Client: A threonine in a loop of my target, a putative anti-sigma-factor antagonist from Mycobacteriaceae, meets both chains of an antibody Fv.

Target sequence: MCRQLATVVTVDGVIDEINLDRLTALALRFVIPEKPYILDLSHVESFATHAVSLLSAIDERCYHRDVEWALIAGEPVRRALQNCTMTFPLADSVPDAMHEFAERLEERRRLLPLLTKKTA

Starting Fv: VH: EVQLVQSGAEVKKPGESLKISCKGSGYSITDSYIGWVRQMPGEGLEWLGIIYPGLSLTKYSPSFQGQVTISVDKSINTAYLHWSSLKASDTAMYFCARDLQSRPGGGHRMLGFDPWGQGTLVTVSS VL: EIQMTQSPSTLSASVGDRVTITCRASQSISSNLAWYQQKPGKAPKLLIYKASTLQSGVPSRFSASGSGTEFTLTISGLQPDDFATYYCQQILLYPLAFGQGTKVEIK

Computed backbone of the complex, before any changes:
């Protein structure tokens, strides 16, 4: 059996003040050490400007757990990002993010033997 | 080979307009962030702003907001830095630079600028 | 805005020396930091991204470490080609500020 390369968390519909805290808590639980994380908001229909705090929380959790992540932002989320001062790892689609994570993994595999090689 | 080639040095007077260019080759300019960096004579690097044409995202340093305009002409793979009215304090070397990330939307945060253009010296004096 | 402070501003060293340059952020930037080298009259060159990852083509005598607010760039066995000015840049919050630079000079 092949393991899934990354965890994909998909959110549909509305992200607003009513559900933001619950959605943030749920999304954070899926940040798993040693596994890349994809937050797919491409199907979100409405996204308040202050809901960028979900993205900041994911970024912080990923940093502390040494997890690489990507954000798929639909039009409502992209509009909110125009007014945001924080940078995020944006990807166009889940397949593009998966492809990029696969390339990073292969690059690390090529380098790891060189970095751990003992000198005679 | 990915390269950024900037327009030549400019000698201007205060109040004149100026548009300097940064032409990309070996990649599509819509594939990454393009930033502009100022270096005044004998000074360090100052980030002016950035554009990601693929997402229509443009950000400016607050120090330069309203003083310059960053734009892109995708049809000729060229980015621009534009002053409508130059001041003597605009005298500096201006660099364009591309973010290291070469794939559109691959899930990278900006990583750092590579490559850089060769620089355009702008001199504004009476 | 995040302020980036480098130390020292100027450093005198000899070929073969080990030199260390420090960059401090006014708030945590995680690992969102790049290091650049600039020689007089030239464009900057990327050395390090993600705080510790060496850019392709950069000599292995360059290394970097740090996260959060404190970052270091180390040159082990300084070469004549390494006399230059070095800049850090934070890439977490707009504006993406540079440090003020560290000039490495011949003793």
């Amino acid at each position: 059996m092949c393991r899934q390369l990354a965890t994909v968390v998909t959110v549909d519909g509305v992200i607003d003040e009513i559900n933001l805290d619950r959605l943030t808590a749920l999304a954070l639980r899926f940040v798993i050490p040693e596994k890349p994380y994809i937050l797919d908001l491409s199907h979100v229909e409405s996204f308040a400007t202050h809901a960028v705090s979900l993205l900041s929380a994911i970024d912080e959790r990923c940093y502390h757990r040494d997890v690489e992540w990507a954000l798929i932002a639909g039009e409502p989320v992209r509009r909110a990002l125009q007014n945001c001062t924080m940078t995020f790892p944006l990807a166009d689609s889940v397949p593009d993010a998966m492809h990029e994570f696969a390339e990073r993994l292969e690059e690390r595999r090529r380098l790891l033997p060189l970095l751990t090689k003992k000198t005679a | 080979e990915v390269q950024l080639v900037q327009s030549g040095a400019e000698v201007k007077k205060p109040g004149e307009s100026l548009k300097i260019s940064c032409k990309g080759s070996g990649y599509s300019i819509t594939d990454s962030y393009i930033g502009w960096v100022r270096q005044m004579p004998g000074e360090g690097l100052e980030w002016l702003g950035i554009i990601y044409p693929g997402l229509s995202l443009t950000k400016y340093s607050p120090s330069f907001q309203g003083q310059v305009t960053i734009s892109v002409d995708k049809s000729i793979n060229t980015a621009y830095l534009h002053w409508s009215s130059l001041k003597a304090s605009d005298t500096a070397m201006y660099f364009c630079a591309r973010d290291l990330q070469s794939r559109p939307g691959g899930g990278h945060r900006m990583l750092g600028f590579d490559p850089w253009g060769q620089g355009t010296l702008v001199t504004v004096s009476s | 805005e995040i302020q980036m402070t480098q130390s020292p501003s100027t450093l005198s060293a000899s070929v073969g020396d080990r030199v260390t340059i420090t960059c401090r952020a006014s708030q945590s930037i995680s690992s969102n930091l790049a290091w650049y080298q600039q020689k007089p009259g030239k464009a900057p060159k990327l050395l390090i991204y993600k705080a510790s990852t060496l850019q392709s083509g950069v000599p292995s005598r360059f290394s970097a470490s740090g996260s959060g607010t404190e970052f270091t760039l180390t040159i082990s066995g300084l070469q004549p080609d390494d006399f230059a000015t070095y800049y850090c840049q934070q890439i977490l919050l707009y504006p993406l500020a540079f440090g003020q630079g560290t000039k490495v000079e011949i003793k």

How is that threonine held?

Consultant: The structures and binding outcomes here all come from computational prediction, not measurement. Target T87 hydrogen-bonds to the backbones of light I91 and L92, and to heavy R109, which also forms a salt bridge with target D59. Numbering runs sequentially along each chain.

Client: What happens with heavy G105->N + light S31->D?

Consultant: The pair is predicted to be tolerated, without gain, so the parent sequence stays. Heavy 105 loses its backbone hydrogen bond to target D92, while light D31 settles more closely against target Y63. These effects may offset each other.

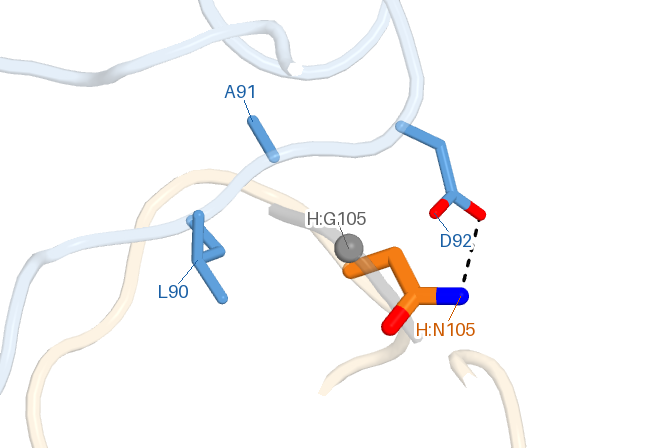
Heavy G105->N near target L90, A91 and D92, with the old side chain gray, the new one orange and the target blue. These views use one predicted model apiece and draw its polar contacts as dashes; the discussion ignores those that don't recur across predictions.

Client: And heavy D99->V + heavy G106->L + light I91->P + light L93->S?

Consultant: This mutant comes out far behind in the prediction. It has no reliable placement, so its contacts cannot be read. Leucine may crowd the spot where heavy G106 skims the target, or proline may distort the light loop that holds target T87, but neither is tested alone.

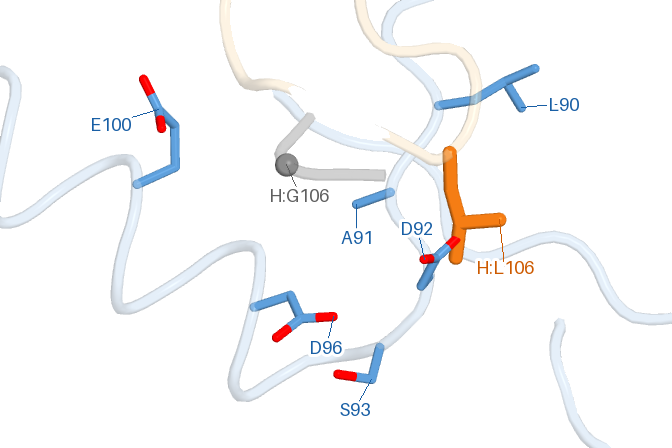
Heavy G106->L, laid onto the parent's pose, near target L90, D92, D96 and E100.

Client: What about heavy Y33->W + S56->A + G105->Y + R109->Q?

Consultant: The modelled interface deteriorates, and the Fv docks differently. Heavy R109, in CDR-H3, pairs with target D59 and lies along target T87, F88 and P89. Glutamine, shorter and neutral, keeps only a hydrogen bond to D59. Heavy 105 also loses its bond to target D92.

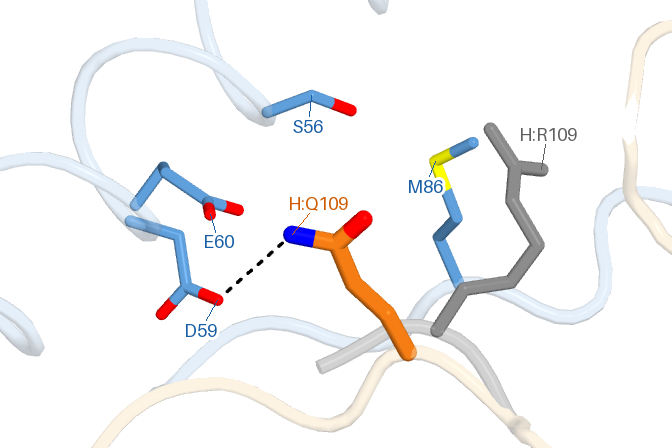
Heavy R109->Q near target D59, E60 and M86, with the old binder laid onto the new pose.

Client: How does heavy S56->G + R109->L fare?

Consultant: It is predicted to destabilize the complex, again with a different pose. Leucine rests against target M86 but cannot supply arginine's salt bridge or side-chain hydrogen bonds. Since heavy S56 only grazes target Q82, losing the arginine is the likelier cause.

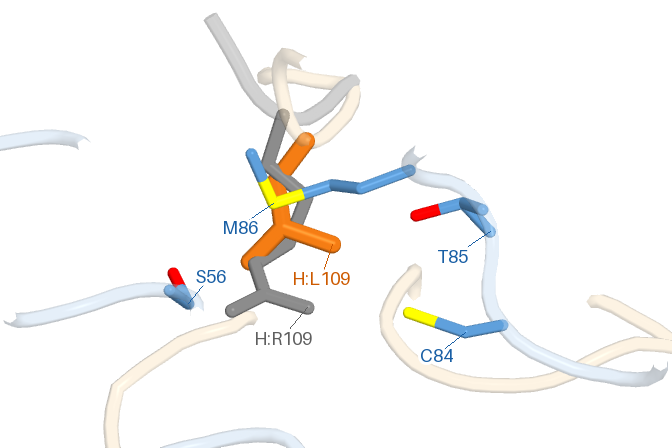
Heavy R109->L near target C84, T85 and M86, with the old binder laid onto the new pose.

Client: And light S30->R alone?

Consultant: It is predicted to stabilize the complex and enters the parent sequence. This CDR-L1 position still leans on target Y63, but now also forms a salt bridge with target D59. A long, positive side chain seems to suit an aromatic ring with an acid beside it.

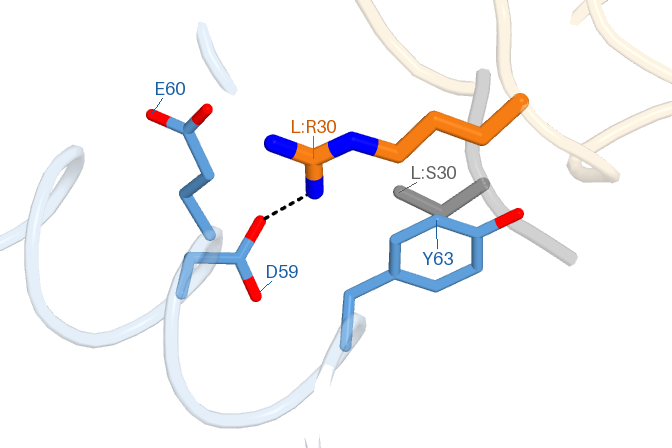
Light S30->R beside target D59, E60 and Y63.

Client: What does heavy Y33->D + T58->S do?

Consultant: The prediction is about level, so neither is kept. Heavy 33 gives up faint contact with target F88 and L90, and heavy 58 brushes target Q82 either way. Both look peripheral.

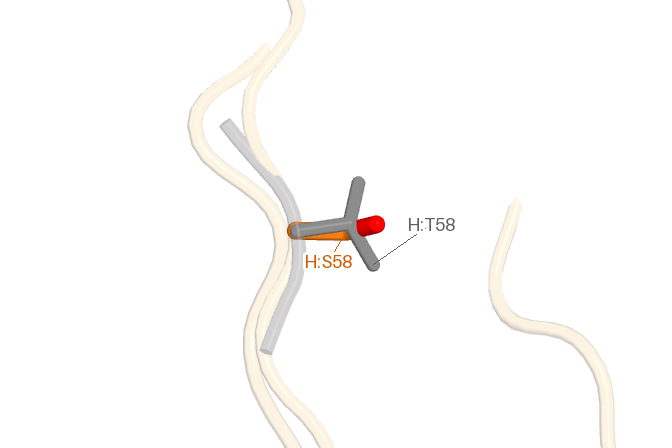
Heavy T58->S, with no target residue close enough to draw.

Client: How about heavy D31->K + H108->G?

Consultant: The modelled interface improves, and both carry forward. In CDR-H1, aspartate has no lasting contact, whereas lysine forms a salt bridge with target D92. Heavy 108 loses its backbone bond to target L90, though new hydrogen bonds appear elsewhere, including heavy L55 to target R78. Charge matching is a plausible explanation, but the two mutations are not separated.

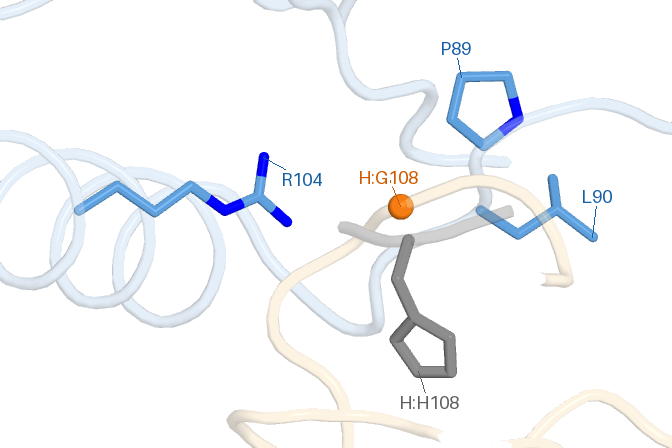
Heavy H108->G beside target P89, L90 and R104.

Client: And heavy G54->S + heavy P104->L + light S31->N + light I91->F?

Consultant: This mutant comes out ahead in the prediction and becomes the parent sequence. Heavy S54, in CDR-H2, adds a hydroxyl that bonds to target D92, while heavy K31 now packs against that aspartate instead of bridging to it. Heavy L104 and light N31 gain only glancing contacts, and light F91 keeps the backbone bond to target T87. The serine may matter most, but the credit belongs to the set.

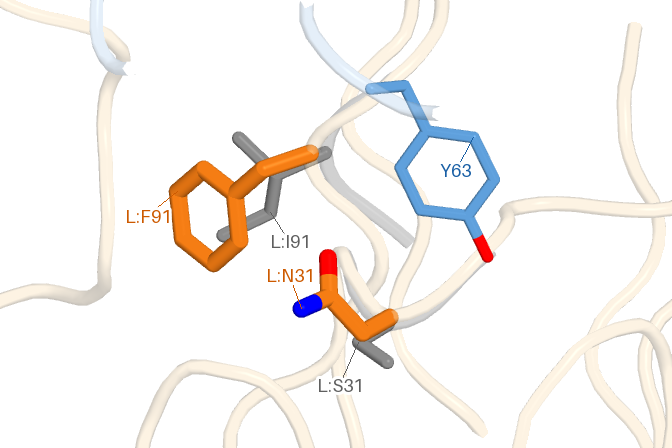
Light I91->F and light S31->N, with target Y63.

Client: What comes of heavy L55->F + heavy L57->N + heavy L104->Y + light Y94->F?

Consultant: Together they are predicted to be damaging. Heavy 55 loses its packing against target L90 and its backbone bond to target R78, and heavy 57 loosens from target Q82. Heavy Y104 gains packing on target E100 and E103, and light F94 preserves the tyrosine's contacts, so I suspect the lost CDR-H2 leucines.

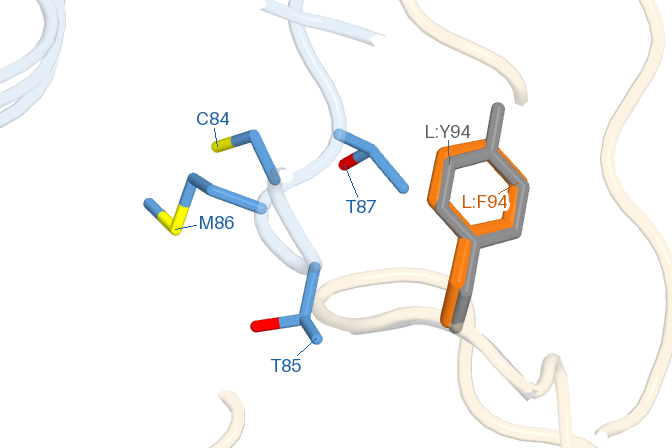
Light Y94->F beside target T85, M86 and T87.

Client: And heavy G108->L + light L92->D?

Consultant: The modelled interface is no better or worse, and the parent sequence stands. Both positions keep their backbone bonds, to target L90 and T87 respectively, which may explain the tolerance. Leucine adds packing against target A70 and E100 without evident benefit.

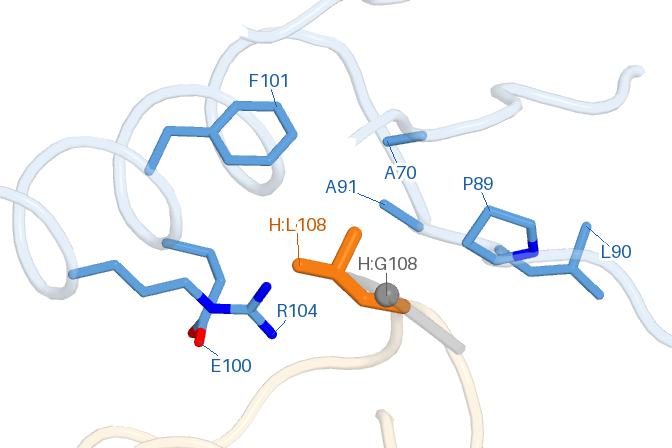
Heavy G108->L among target A70, L90, E100 and R104.

Client: What about heavy L104->D?

Consultant: It is predicted to be tolerated, but is not kept. Leucine only skims target E100 and E103, and aspartate only skims target D96, so this side chain seems to contribute little.

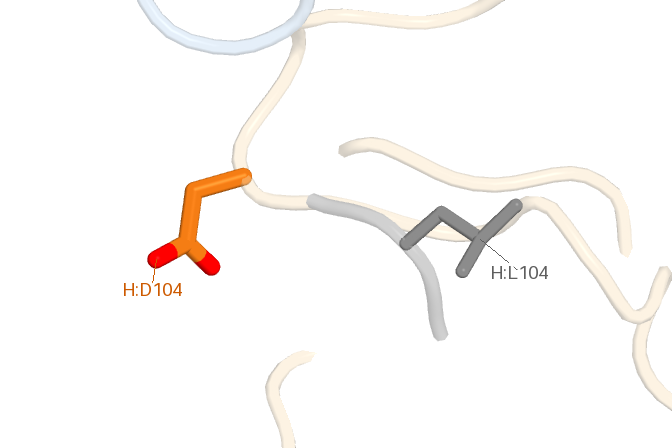
Heavy L104->D, with the old binder laid onto the new pose and no target residue close enough to draw.

Client: And light L92->Y?

Consultant: It comes out level in the prediction, leaving the parent sequence unchanged. The ring adds contact with target M86, and the bonds to target T87 persist. As with aspartate, the backbone appears to do the work.

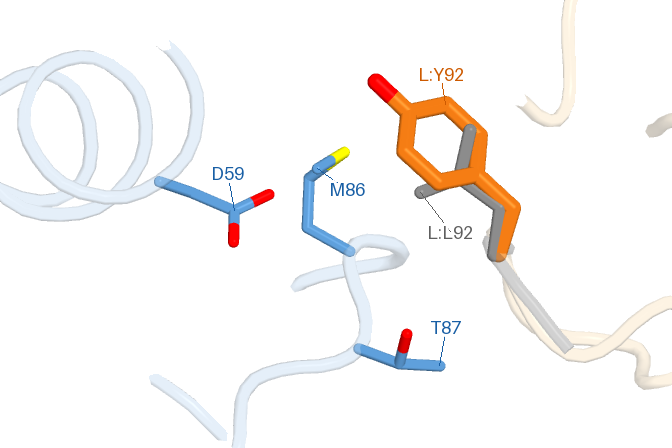
Light L92->Y near target D59, M86 and T87.

Client: How does heavy K31->N + heavy Q101->S + heavy G108->W + light R30->F fare?

Consultant: The modelled interface deteriorates sharply, and the pose shifts. Heavy 31 loses the salt bridge it makes to target D96 in this parent, light 30 loses its bridge to target D59, and heavy 101 its hydrogen bond to target R104. Tryptophan packs broadly, including against target A70 and F101, but apparently cannot compensate, and its bulk may contribute to the shift.

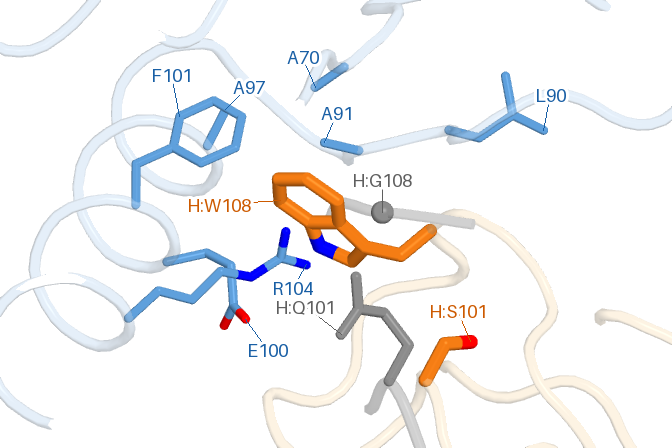
Heavy G108->W and Q101->S near target A70, L90, F101 and R104.

Client: What about heavy S56->D + G108->A?

Consultant: The prediction hardly moves, so neither carries forward. Heavy 56 still bonds to target Q82 through its backbone. Alanine loses the backbone bond to target L90, while light R30 gains a salt bridge to target E60, perhaps balancing it.

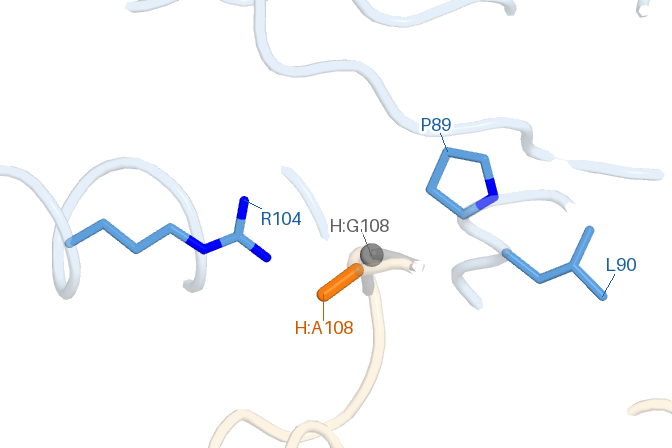
Heavy G108->A beside target P89, L90 and R104.

Client: And heavy K31->D + S54->Y + S56->R + G108->H?

Consultant: This set is predicted to destabilize the complex. Heavy 31 loses its salt bridge to target D96, heavy 54 trades its hydrogen bond to target D92 for packing, and heavy 56 lets go of target Q82. Histidine bonds to target E100 instead of L90. A poorer match to the acidic patch is one likely cause.

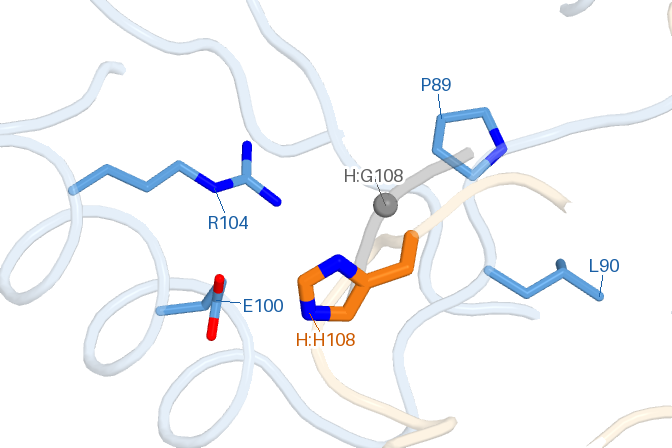
Heavy G108->H near target L90, E100 and R104.

Client: What does heavy L104->P + light R30->S do?

Consultant: It falls behind in the prediction. Serine keeps contact with target Y63 but loses the salt bridge to target D59, consistent with arginine's earlier gain. Proline gives up only faint contacts, yet may share responsibility, since the bridge from heavy K31 to target D96 also disappears.

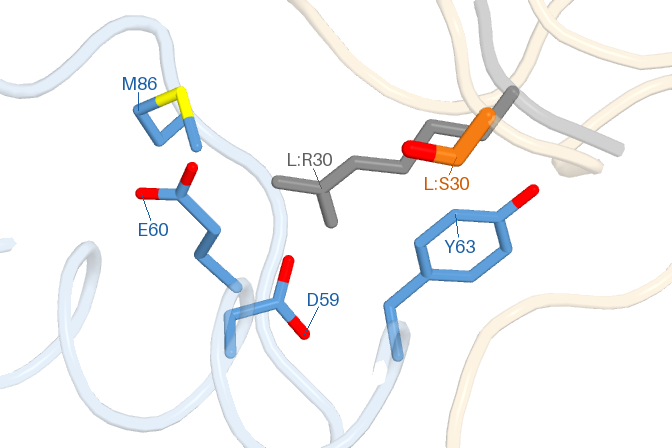
Light R30->S beside target D59, E60 and Y63.

Client: Which design is best overall?

Consultant: The one carrying heavy D31->K + G54->S + P104->L + H108->G and light S30->R + S31->N + I91->F. It comes out far ahead of the start in the prediction, with a confidently modelled interface.

Final Fv: VH: EVQLVQSGAEVKKPGESLKISCKGSGYSITKSYIGWVRQMPGEGLEWLGIIYPSLSLTKYSPSFQGQVTISVDKSINTAYLHWSSLKASDTAMYFCARDLQSRLGGGGRMLGFDPWGQGTLVTVSS VL: EIQMTQSPSTLSASVGDRVTITCRASQSIRNNLAWYQQKPGKAPKLLIYKASTLQSGVPSRFSASGSGTEFTLTISGLQPDDFATYYCQQFLLYPLAFGQGTKVEIK

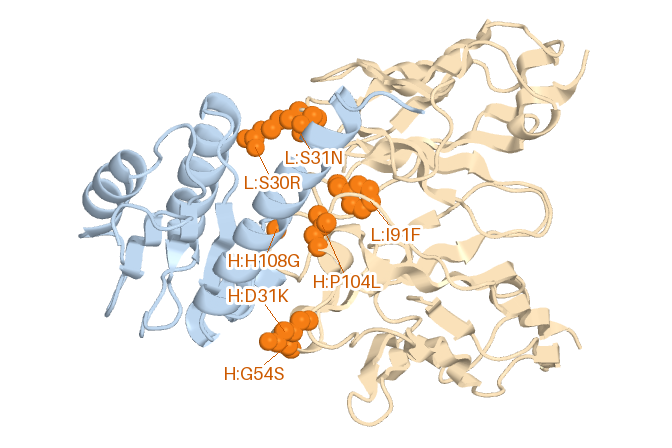
The whole final complex, with the target pale blue, the binder pale orange and side chains that differ from the start as orange spheres.

Client: So what does this target want from a binder?

Consultant: The predictions favor positive side chains facing its acids: arginine at heavy 109 and light 30 for target D59, and lysine at heavy 31 for target D92 and D96. Only light R30 is supported by a single mutation. They also favor a small hydrogen-bond donor at heavy 54, and leucines at heavy 55 and 57 against target L90 and Q82. Heavy K59, never varied, holds the target backbone around Q82.

Light 91, 92 and 94 grip target T85 and T87 largely through their backbones, so loop shape probably matters most there. Heavy 108 accepts glycine, alanine or leucine. Avoid removing the salt bridges, and be wary of proline at light 91 or bulk at heavy 106, although those warnings rest on combined mutations. Extra packing by itself brings no clear predicted gain.